Researcher: The target is a bacterial BrnT family toxin, and the site spans a strand near its N-terminus, a helical patch and adjoining loops. The binder is a nanobody, numbered sequentially rather than by an antibody scheme.

Target: MNYHHITAFEWDDAKSDACFTERGFDFAYVTHAFLDPKRQVDIDRRWGYGETRFQLHGRIATRVFVVIYALRGTSARIISARKANSREVKAYDNRTH

Starting nanobody: QVQLVETGGGLVQPGGSLRLSCTASGFTSRVVSMNWVRQAPGKGLEWLSGIIEDGDIIYYVDSVKGRFTISRDNAKNTLYLQMNSLQPDDTAVYFCARLAGDSENSSYARIYWGQGTQVTVSS

This is the structural model for those sequences.
């Protein structure tokens, strides 16, 4: 549970609005994926030298989301978000084994 | 100045019930969610449940589903947590946490914290 290390969230309004239109949720909603105690975070160093990006798999209610974000101090900038596909959900569920 | 104040903690026997309240003041910005969070001795924060201003519940963590109920009263600007069937491992400081934007930036949400209220479940 690492929400106490993040004090704020930020995002691009246009990308959040597009996500809502295309996928049925916005970036404000997906901030709640960070609250999942079973969340999985991976570092992706391929996103350039000056900024590290992270991939979060986190559950909100009954659905797993995949959130790409960067850290700016104690603020998390949400870059993109989608629902996890069936393979990702299966992998998420199997981590407790 | 924004403020969140929790009340309703105390000592209760196993199987007992408590209702926590969190009263908000000074908030003028858009509310993303209102949440209950706890910290047991020597442990990290556990986010228990969240609700949006319109009353839709976003989540409950598995450890409290069926025992705890989040609710709110807009007229009193108050968030509640009804805790039933309390067990010793529910002993913790319980915090109210609010995710809210500022009035000038809709692409932003900050976490605001109350001071916490102690709940102790012990025979």
């Amino acid at each position: 549970m690492n929400y106490h290390h993040i004090t704020a969230f930020e995002w691009d309004d246009a990308k959040s609005d597009a996500c809502f239109t295309e996928r049925g949720f916005d970036f404000a909603y997906v901030t709640h994926a960070f609250l999942d105690p079973k969340r999985q975070v991976d570092i992706d160093r391929r996103w350039g030298y000056g900024e590290t990006r992270f991939q979060l798999h986190g559950r909100i209610a009954t659905r797993v989301f995949v959130v790409i974000y960067a850290l700016r101090g104690t603020s998390a900038r949400i870059i993109s978000a989608r629902k996890a596909n069936s393979r990702e959900v299966k992998a998420y569920d199997n981590r407790t084994h | 100045q924004v403020q969140l104040v929790e009340t309703g903690g105390g000592l209760v026997q196993p199987g007992g019930s408590l209702r926590l309240s969190c009263t908000a003041s000074g908030f003028t910005s858009r509310v993303v969610s209102m949440n209950w969070v706890r910290q047991a001795p020597g442990k990290g924060l556990e986010w228990l449940s969240g609700i949006i201003e319109d009353g839709d519940i976003i989540y409950y963590v598995d450890s409290v589903k069926g025992r705890f109920t989040i609710s709110r009263d807009n007229a009193k600007n108050t968030l509640y947590l009804q805790m039933n069937s309390l067990q010793p491992d529910d002993t913790a400081v319980y915090f109210c946490a609010r995710l809210a934007g500022d009035s000038e930036n809709s692409s932003y949400a900050r976490i605001y914290w109350g001071q916490g209220t102690q709940v102790t479940v012990s025979s």

How do they meet?

Modeller: The binder's CDR3 pairs backbones with the toxin, joining Ser107, Ala109 and Ile111 to target Trp11, Phe9 and Thr7. CDR1 and CDR2 cover target Ala28, His32 and Leu35. All structures and outcomes here are computed, so experiments could disagree.

Researcher: Call the best design so far the template. Would mutating its valine 32 to isoleucine, asparagine 35 to phenylalanine and serine 107 to proline raise or lower binding?

Modeller: Lower it, the predictions say. Ile32 still meets target Ala28, and Phe35 settles against target Leu35, but Pro107 loses the hydrogen bonds to target Trp11 and Asp13. Proline has no backbone NH to donate, which may explain the loss, though this trial doesn't isolate it.

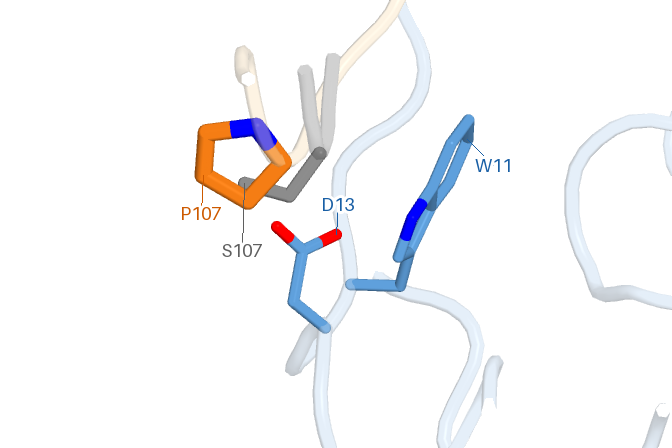
Binder serine 107 to proline, with the old side chain gray, the new one orange, and target Trp11 and Asp13 blue. Dashes in these pictures mark polar contacts in a single prediction; the text follows the consensus of the predictions, so the two can differ.

Researcher: Would valine 32 to phenylalanine, leucine 99 to tyrosine and serine 107 to threonine outcompete the template?

Modeller: No, that variant is predicted to lose badly. It has no reliable placement on the toxin, so contacts can't identify a culprit.

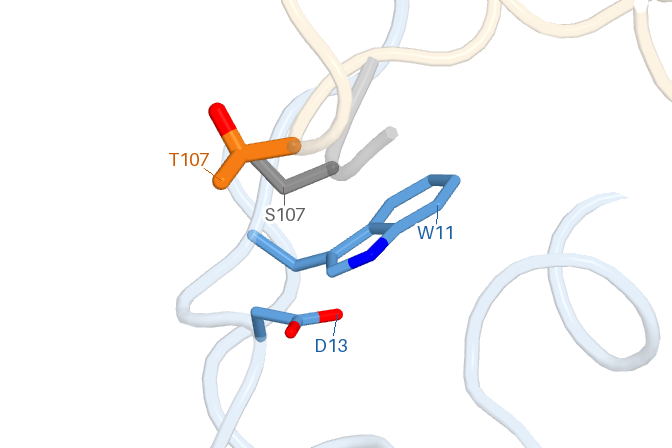
Binder serine 107 to threonine, with target Trp11 and Asp13.

Researcher: With valine 32 to leucine alone, does it bind less well?

Modeller: No, it is predicted to bind better, and becomes the template. This CDR1 residue still rests against target Ala28. Binder Ile52, Ile58 and Tyr59 gain contacts with target His32, Leu35 and Pro37, while binder Ser33 releases target His32 and binder Ala109 leaves target Trp11. The longer side chain may reseat the neighbouring loops.

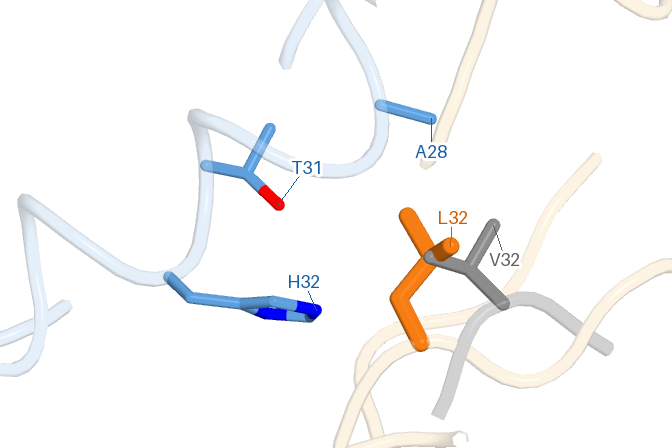
Binder valine 32 to leucine, with target Ala28, Thr31 and His32.

Researcher: Does tyrosine 108 to phenylalanine raise, lower or preserve binding?

Modeller: Preserves it, as modelled, so the template keeps tyrosine. The CDR3 ring stays against target Ala8 and also meets Glu10, suggesting the hydroxyl is dispensable.

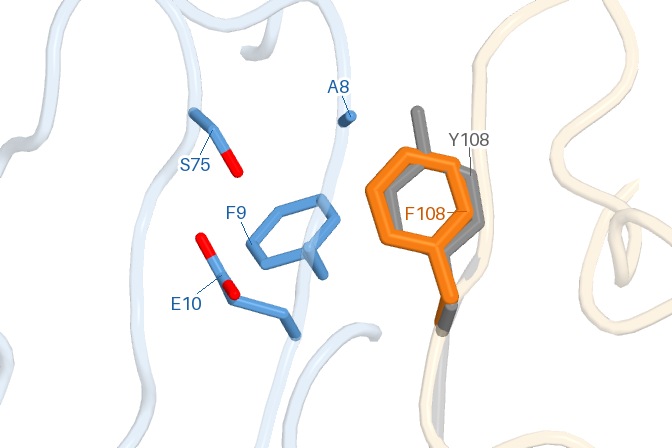
Binder tyrosine 108 to phenylalanine, with target Ala8, Phe9 and Glu10.

Researcher: Which way would binding move with methionine 34 to leucine, aspartate 102 to serine and tyrosine 108 to phenylalanine?

Modeller: It is expected to fall. Phe108 keeps its contact with target Ala8, but binder Arg110 loses its own. Since Phe108 alone is neutral, the other mutations may act indirectly, as neither position steadily contacts the toxin before or after.

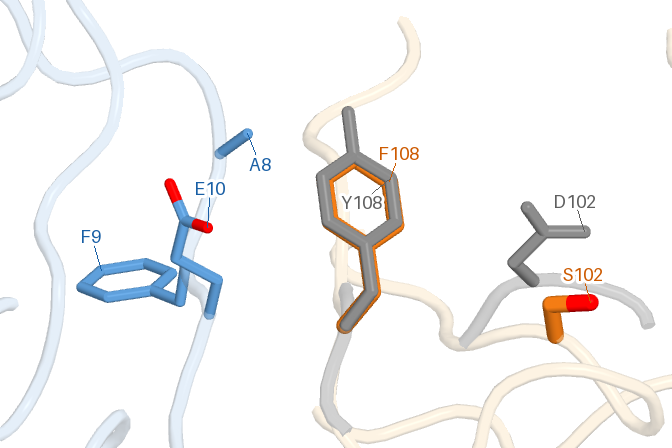
Binder tyrosine 108 to phenylalanine and aspartate 102 to serine, with target Ala8, Phe9 and Glu10.

Researcher: Would leucine 32 to valine, isoleucine 52 to glutamine and leucine 99 to tyrosine beat the template?

Modeller: No, predicted binding is far worse, with no dependable bound structure. In the template, these positions meet target Ala28, His32, and Tyr3 with Phe9, respectively. Disturbing those hydrophobic contacts together may be too much.

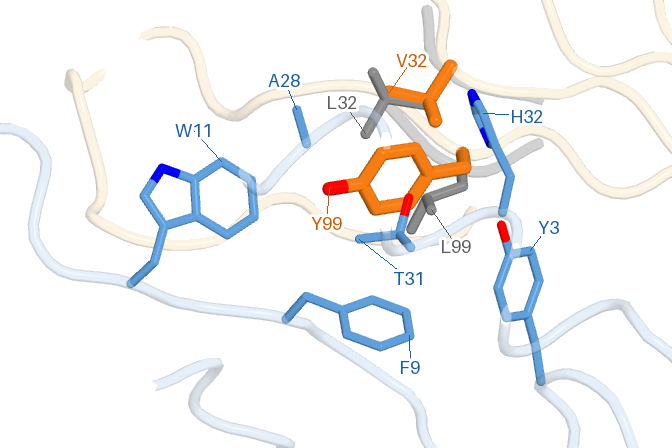
Binder leucine 99 to tyrosine and leucine 32 to valine, overlaid on the template's pose, with target Tyr3, Phe9 and Ala28.

Researcher: Does arginine 110 to glutamate weaken binding?

Modeller: Yes, in the prediction. Either CDR3 residue lies against target Ala8. Binder Leu32 gains a backbone hydrogen bond to target His32, while binder Ile58 loses target Leu35. Negative charge may be unwelcome here, but no lost salt bridge explains it.

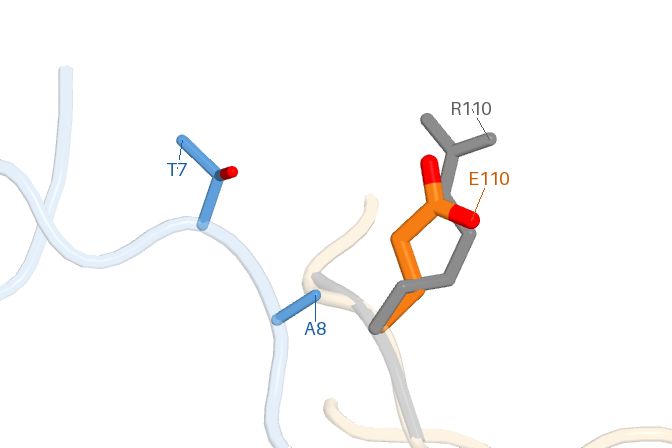
Binder arginine 110 to glutamate, with target Thr7 and Ala8.

Researcher: What do leucine 99 to tryptophan, alanine 109 to phenylalanine and arginine 110 to methionine do to binding?

Modeller: They are predicted to lower it sharply. Trp99 keeps target Phe9 and trades Tyr3 for Leu35, Phe109 reaches target Trp11, and Met110 only grazes target Thr7 and Ala8. Two large rings may crowd the interface despite the added contacts.

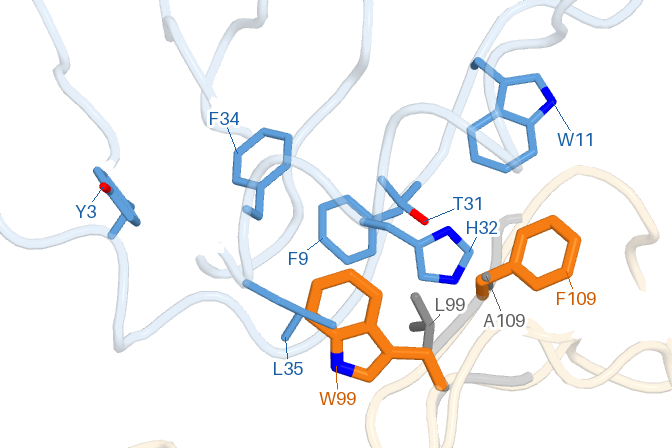
Binder leucine 99 to tryptophan and alanine 109 to phenylalanine, with target Phe9, Trp11 and Leu35.

Researcher: Would aspartate 54 to arginine, glycine 55 to proline and alanine 109 to valine raise or lower binding?

Modeller: Raise it, by prediction, and all three enter the template. In CDR2, two previously unengaged positions reach target Tyr29, Pro55 closely and Arg54 faintly. Val109 keeps the backbone bond to target Phe9 and adds contact with Trp11. The binder shifts, restoring Ser33's hydrogen bond to target His32, while its Ile58 and Tyr59 leave target Leu35. Compact nonpolar groups suit aromatic faces, though no mutation can take sole credit.

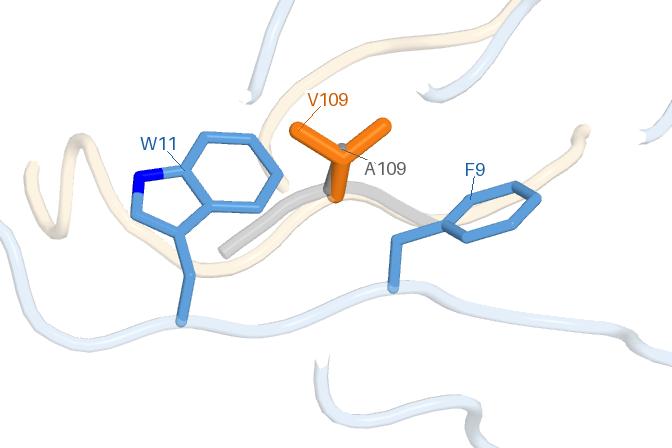
Binder alanine 109 to valine, with target Phe9 and Trp11.

Researcher: Would serine 33 to glutamine, serine 107 to methionine and valine 109 to tryptophan outcompete this template?

Modeller: No, the variant is expected to lose heavily, and no trustworthy complex emerges. All three enlarge residues that sit against target His32 or Trp11, so crowding is plausible but unconfirmed.

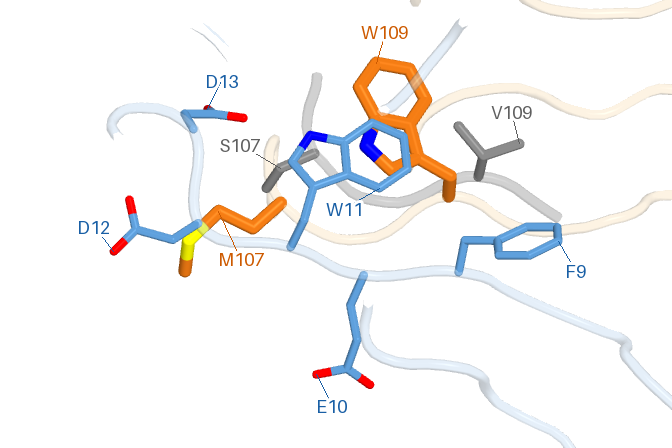
Binder valine 109 to tryptophan and serine 107 to methionine, with target Phe9, Trp11 and Asp13.

Researcher: Is binding weaker with arginine 54 to asparagine, isoleucine 57 to leucine and tyrosine 108 to tryptophan?

Modeller: Yes, as computed. Position 54 still only brushes target Tyr29, but Leu57 leaves that ring for target Ala61. Trp108 keeps target Glu10 and loses Ala8. Either lost contact could matter.

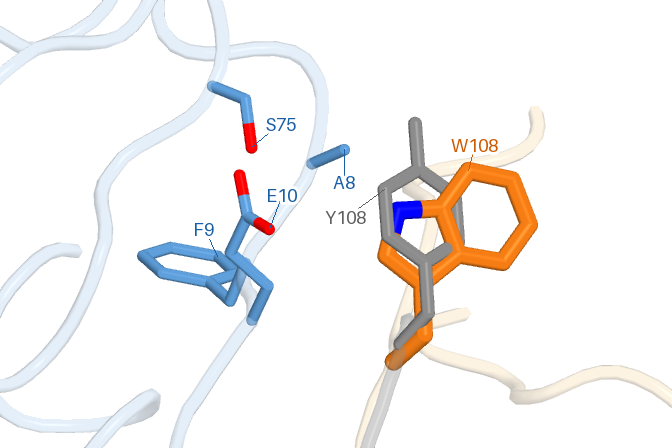
Binder tyrosine 108 to tryptophan, with target Ala8, Phe9 and Glu10.

Researcher: Do leucine 32 to isoleucine, arginine 54 to serine and serine 107 to glycine raise, lower or preserve binding?

Modeller: They are predicted to preserve it, and the template stays. Positions 32 and 54 keep their contacts. Gly107 gives up serine's side-chain contacts, yet retains the backbone bond to target Trp11 and adds one to Asp13. That suggests the backbone matters most there.

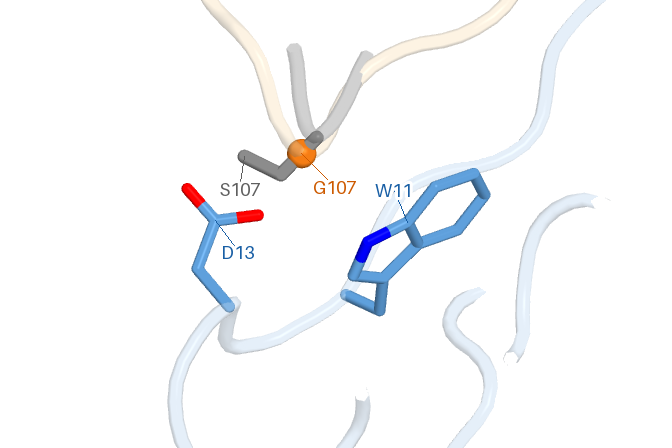
Binder serine 107 to glycine, with target Trp11 and Asp13.

Researcher: Would binding rise or fall with leucine 32 to tyrosine, arginine 54 to serine and proline 55 to glycine?

Modeller: Fall, according to the model. Tyr32 still meets target Ala28 and Ser54 sits closer to target Tyr29, but Gly55 loses that ring. Removing proline's surface and rigidity may be costly, as may tyrosine's bulk.

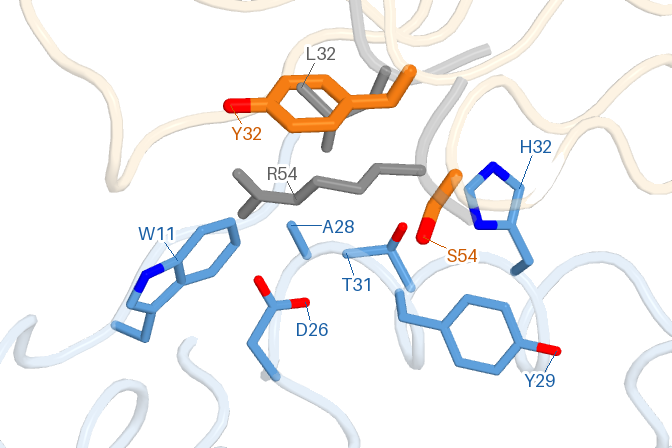
Binder leucine 32 to tyrosine and arginine 54 to serine, with target Ala28 and Tyr29.

Researcher: Would alanine 100 to aspartate, glycine 101 to glutamine and serine 103 to leucine outcompete the template?

Modeller: Yes, that variant is predicted to win, and all three carry forward. None of these CDR3 positions steadily touches the toxin beforehand. Afterwards, only Gln101 skims target Trp11 and Ala28, while binder Tyr108 loses target Glu10. The contacts don't explain the gain; loop shape might.

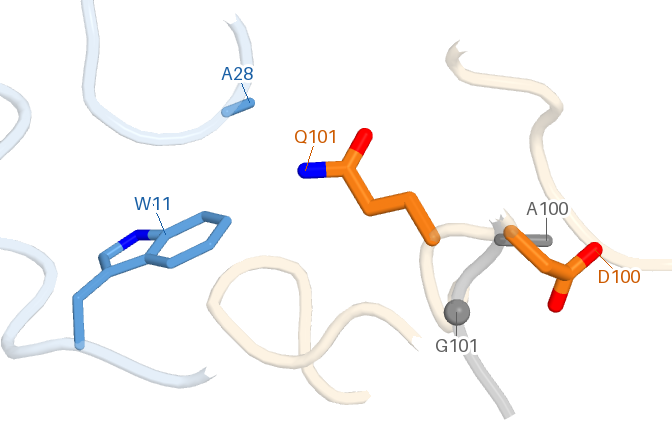
Binder glycine 101 to glutamine and alanine 100 to aspartate, with target Trp11 and Ala28.

Researcher: With serine 106 to proline, does it bind less well?

Modeller: No, about as well in the prediction, so the template is unchanged. Serine lightly touches target Trp11 and Asp13, and proline just Trp11, so this CDR3 position seems to have little to lose.

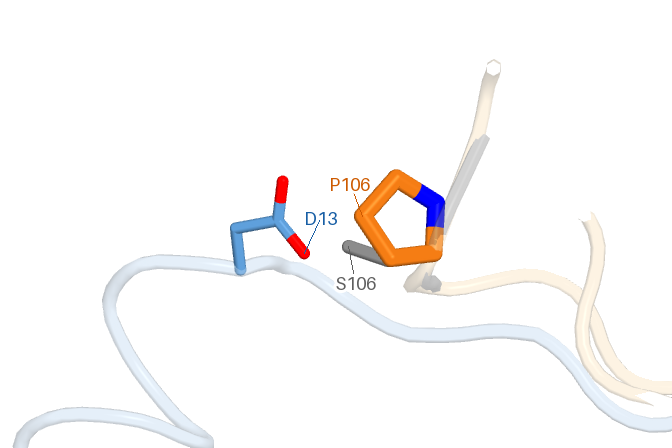
Binder serine 106 to proline, with target Asp13.

Researcher: Does leucine 99 to serine raise, lower or preserve binding?

Modeller: Lowers it, as modelled. Leucine nestles against target His32 and Leu35, whereas serine hardly reaches even Tyr3. Binder Leu32 and Ser33 also lose target Ala28 and His32, despite new CDR2 contacts elsewhere. A small polar residue probably leaves this space underfilled.

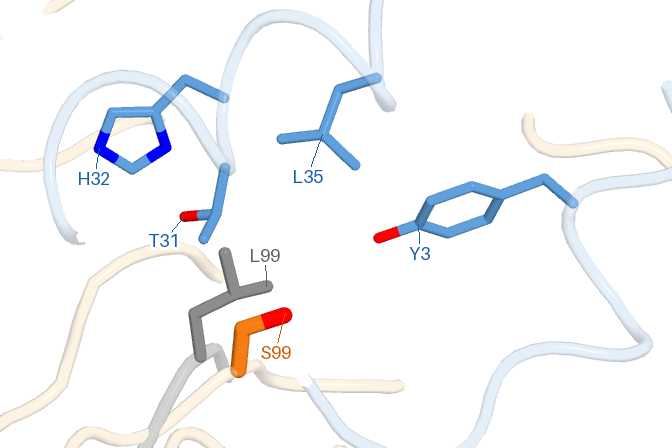
Binder leucine 99 to serine, with target Tyr3, His32 and Leu35.

Researcher: Which design is best overall?

Modeller: The one carrying Leu32, Arg54, Pro55, Asp100, Gln101, Leu103 and Val109. It is predicted to bind far better than the start, with a confidently modelled interface.

Its sequence: QVQLVETGGGLVQPGGSLRLSCTASGFTSRVLSMNWVRQAPGKGLEWLSGIIERPDIIYYVDSVKGRFTISRDNAKNTLYLQMNSLQPDDTAVYFCARLDQDLENSSYVRIYWGQGTQVTVSS

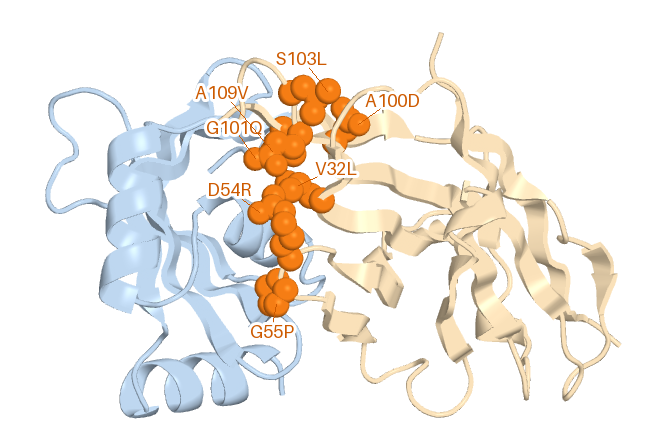
The whole final complex, with the target pale blue, the binder pale orange, and side chains differing from the start as orange spheres.

Researcher: What does this target want from a binder?

Modeller: The predictions favor backbone pairing from binder positions 107, 109 and 111 to target Trp11, Phe9 and Thr7. That stretch suits serine or glycine at 107, tyrosine or phenylalanine at 108, and branched hydrophobic residues such as Val109 and Ile111.

Over the helical patch, they favor moderately sized nonpolar side chains: binder Leu32 on target Ala28, binder Leu99 on target His32 and Leu35, and binder Ile52, Pro55 and Ile57 around target Tyr29. The binder's small Ser33 hydrogen-bonds to target His32.

They argue against serine at binder position 99 and glutamate at 110. Proline at 107 and large aromatics at 32, 99 or 109 also look worth avoiding, though that evidence comes only from combined mutations.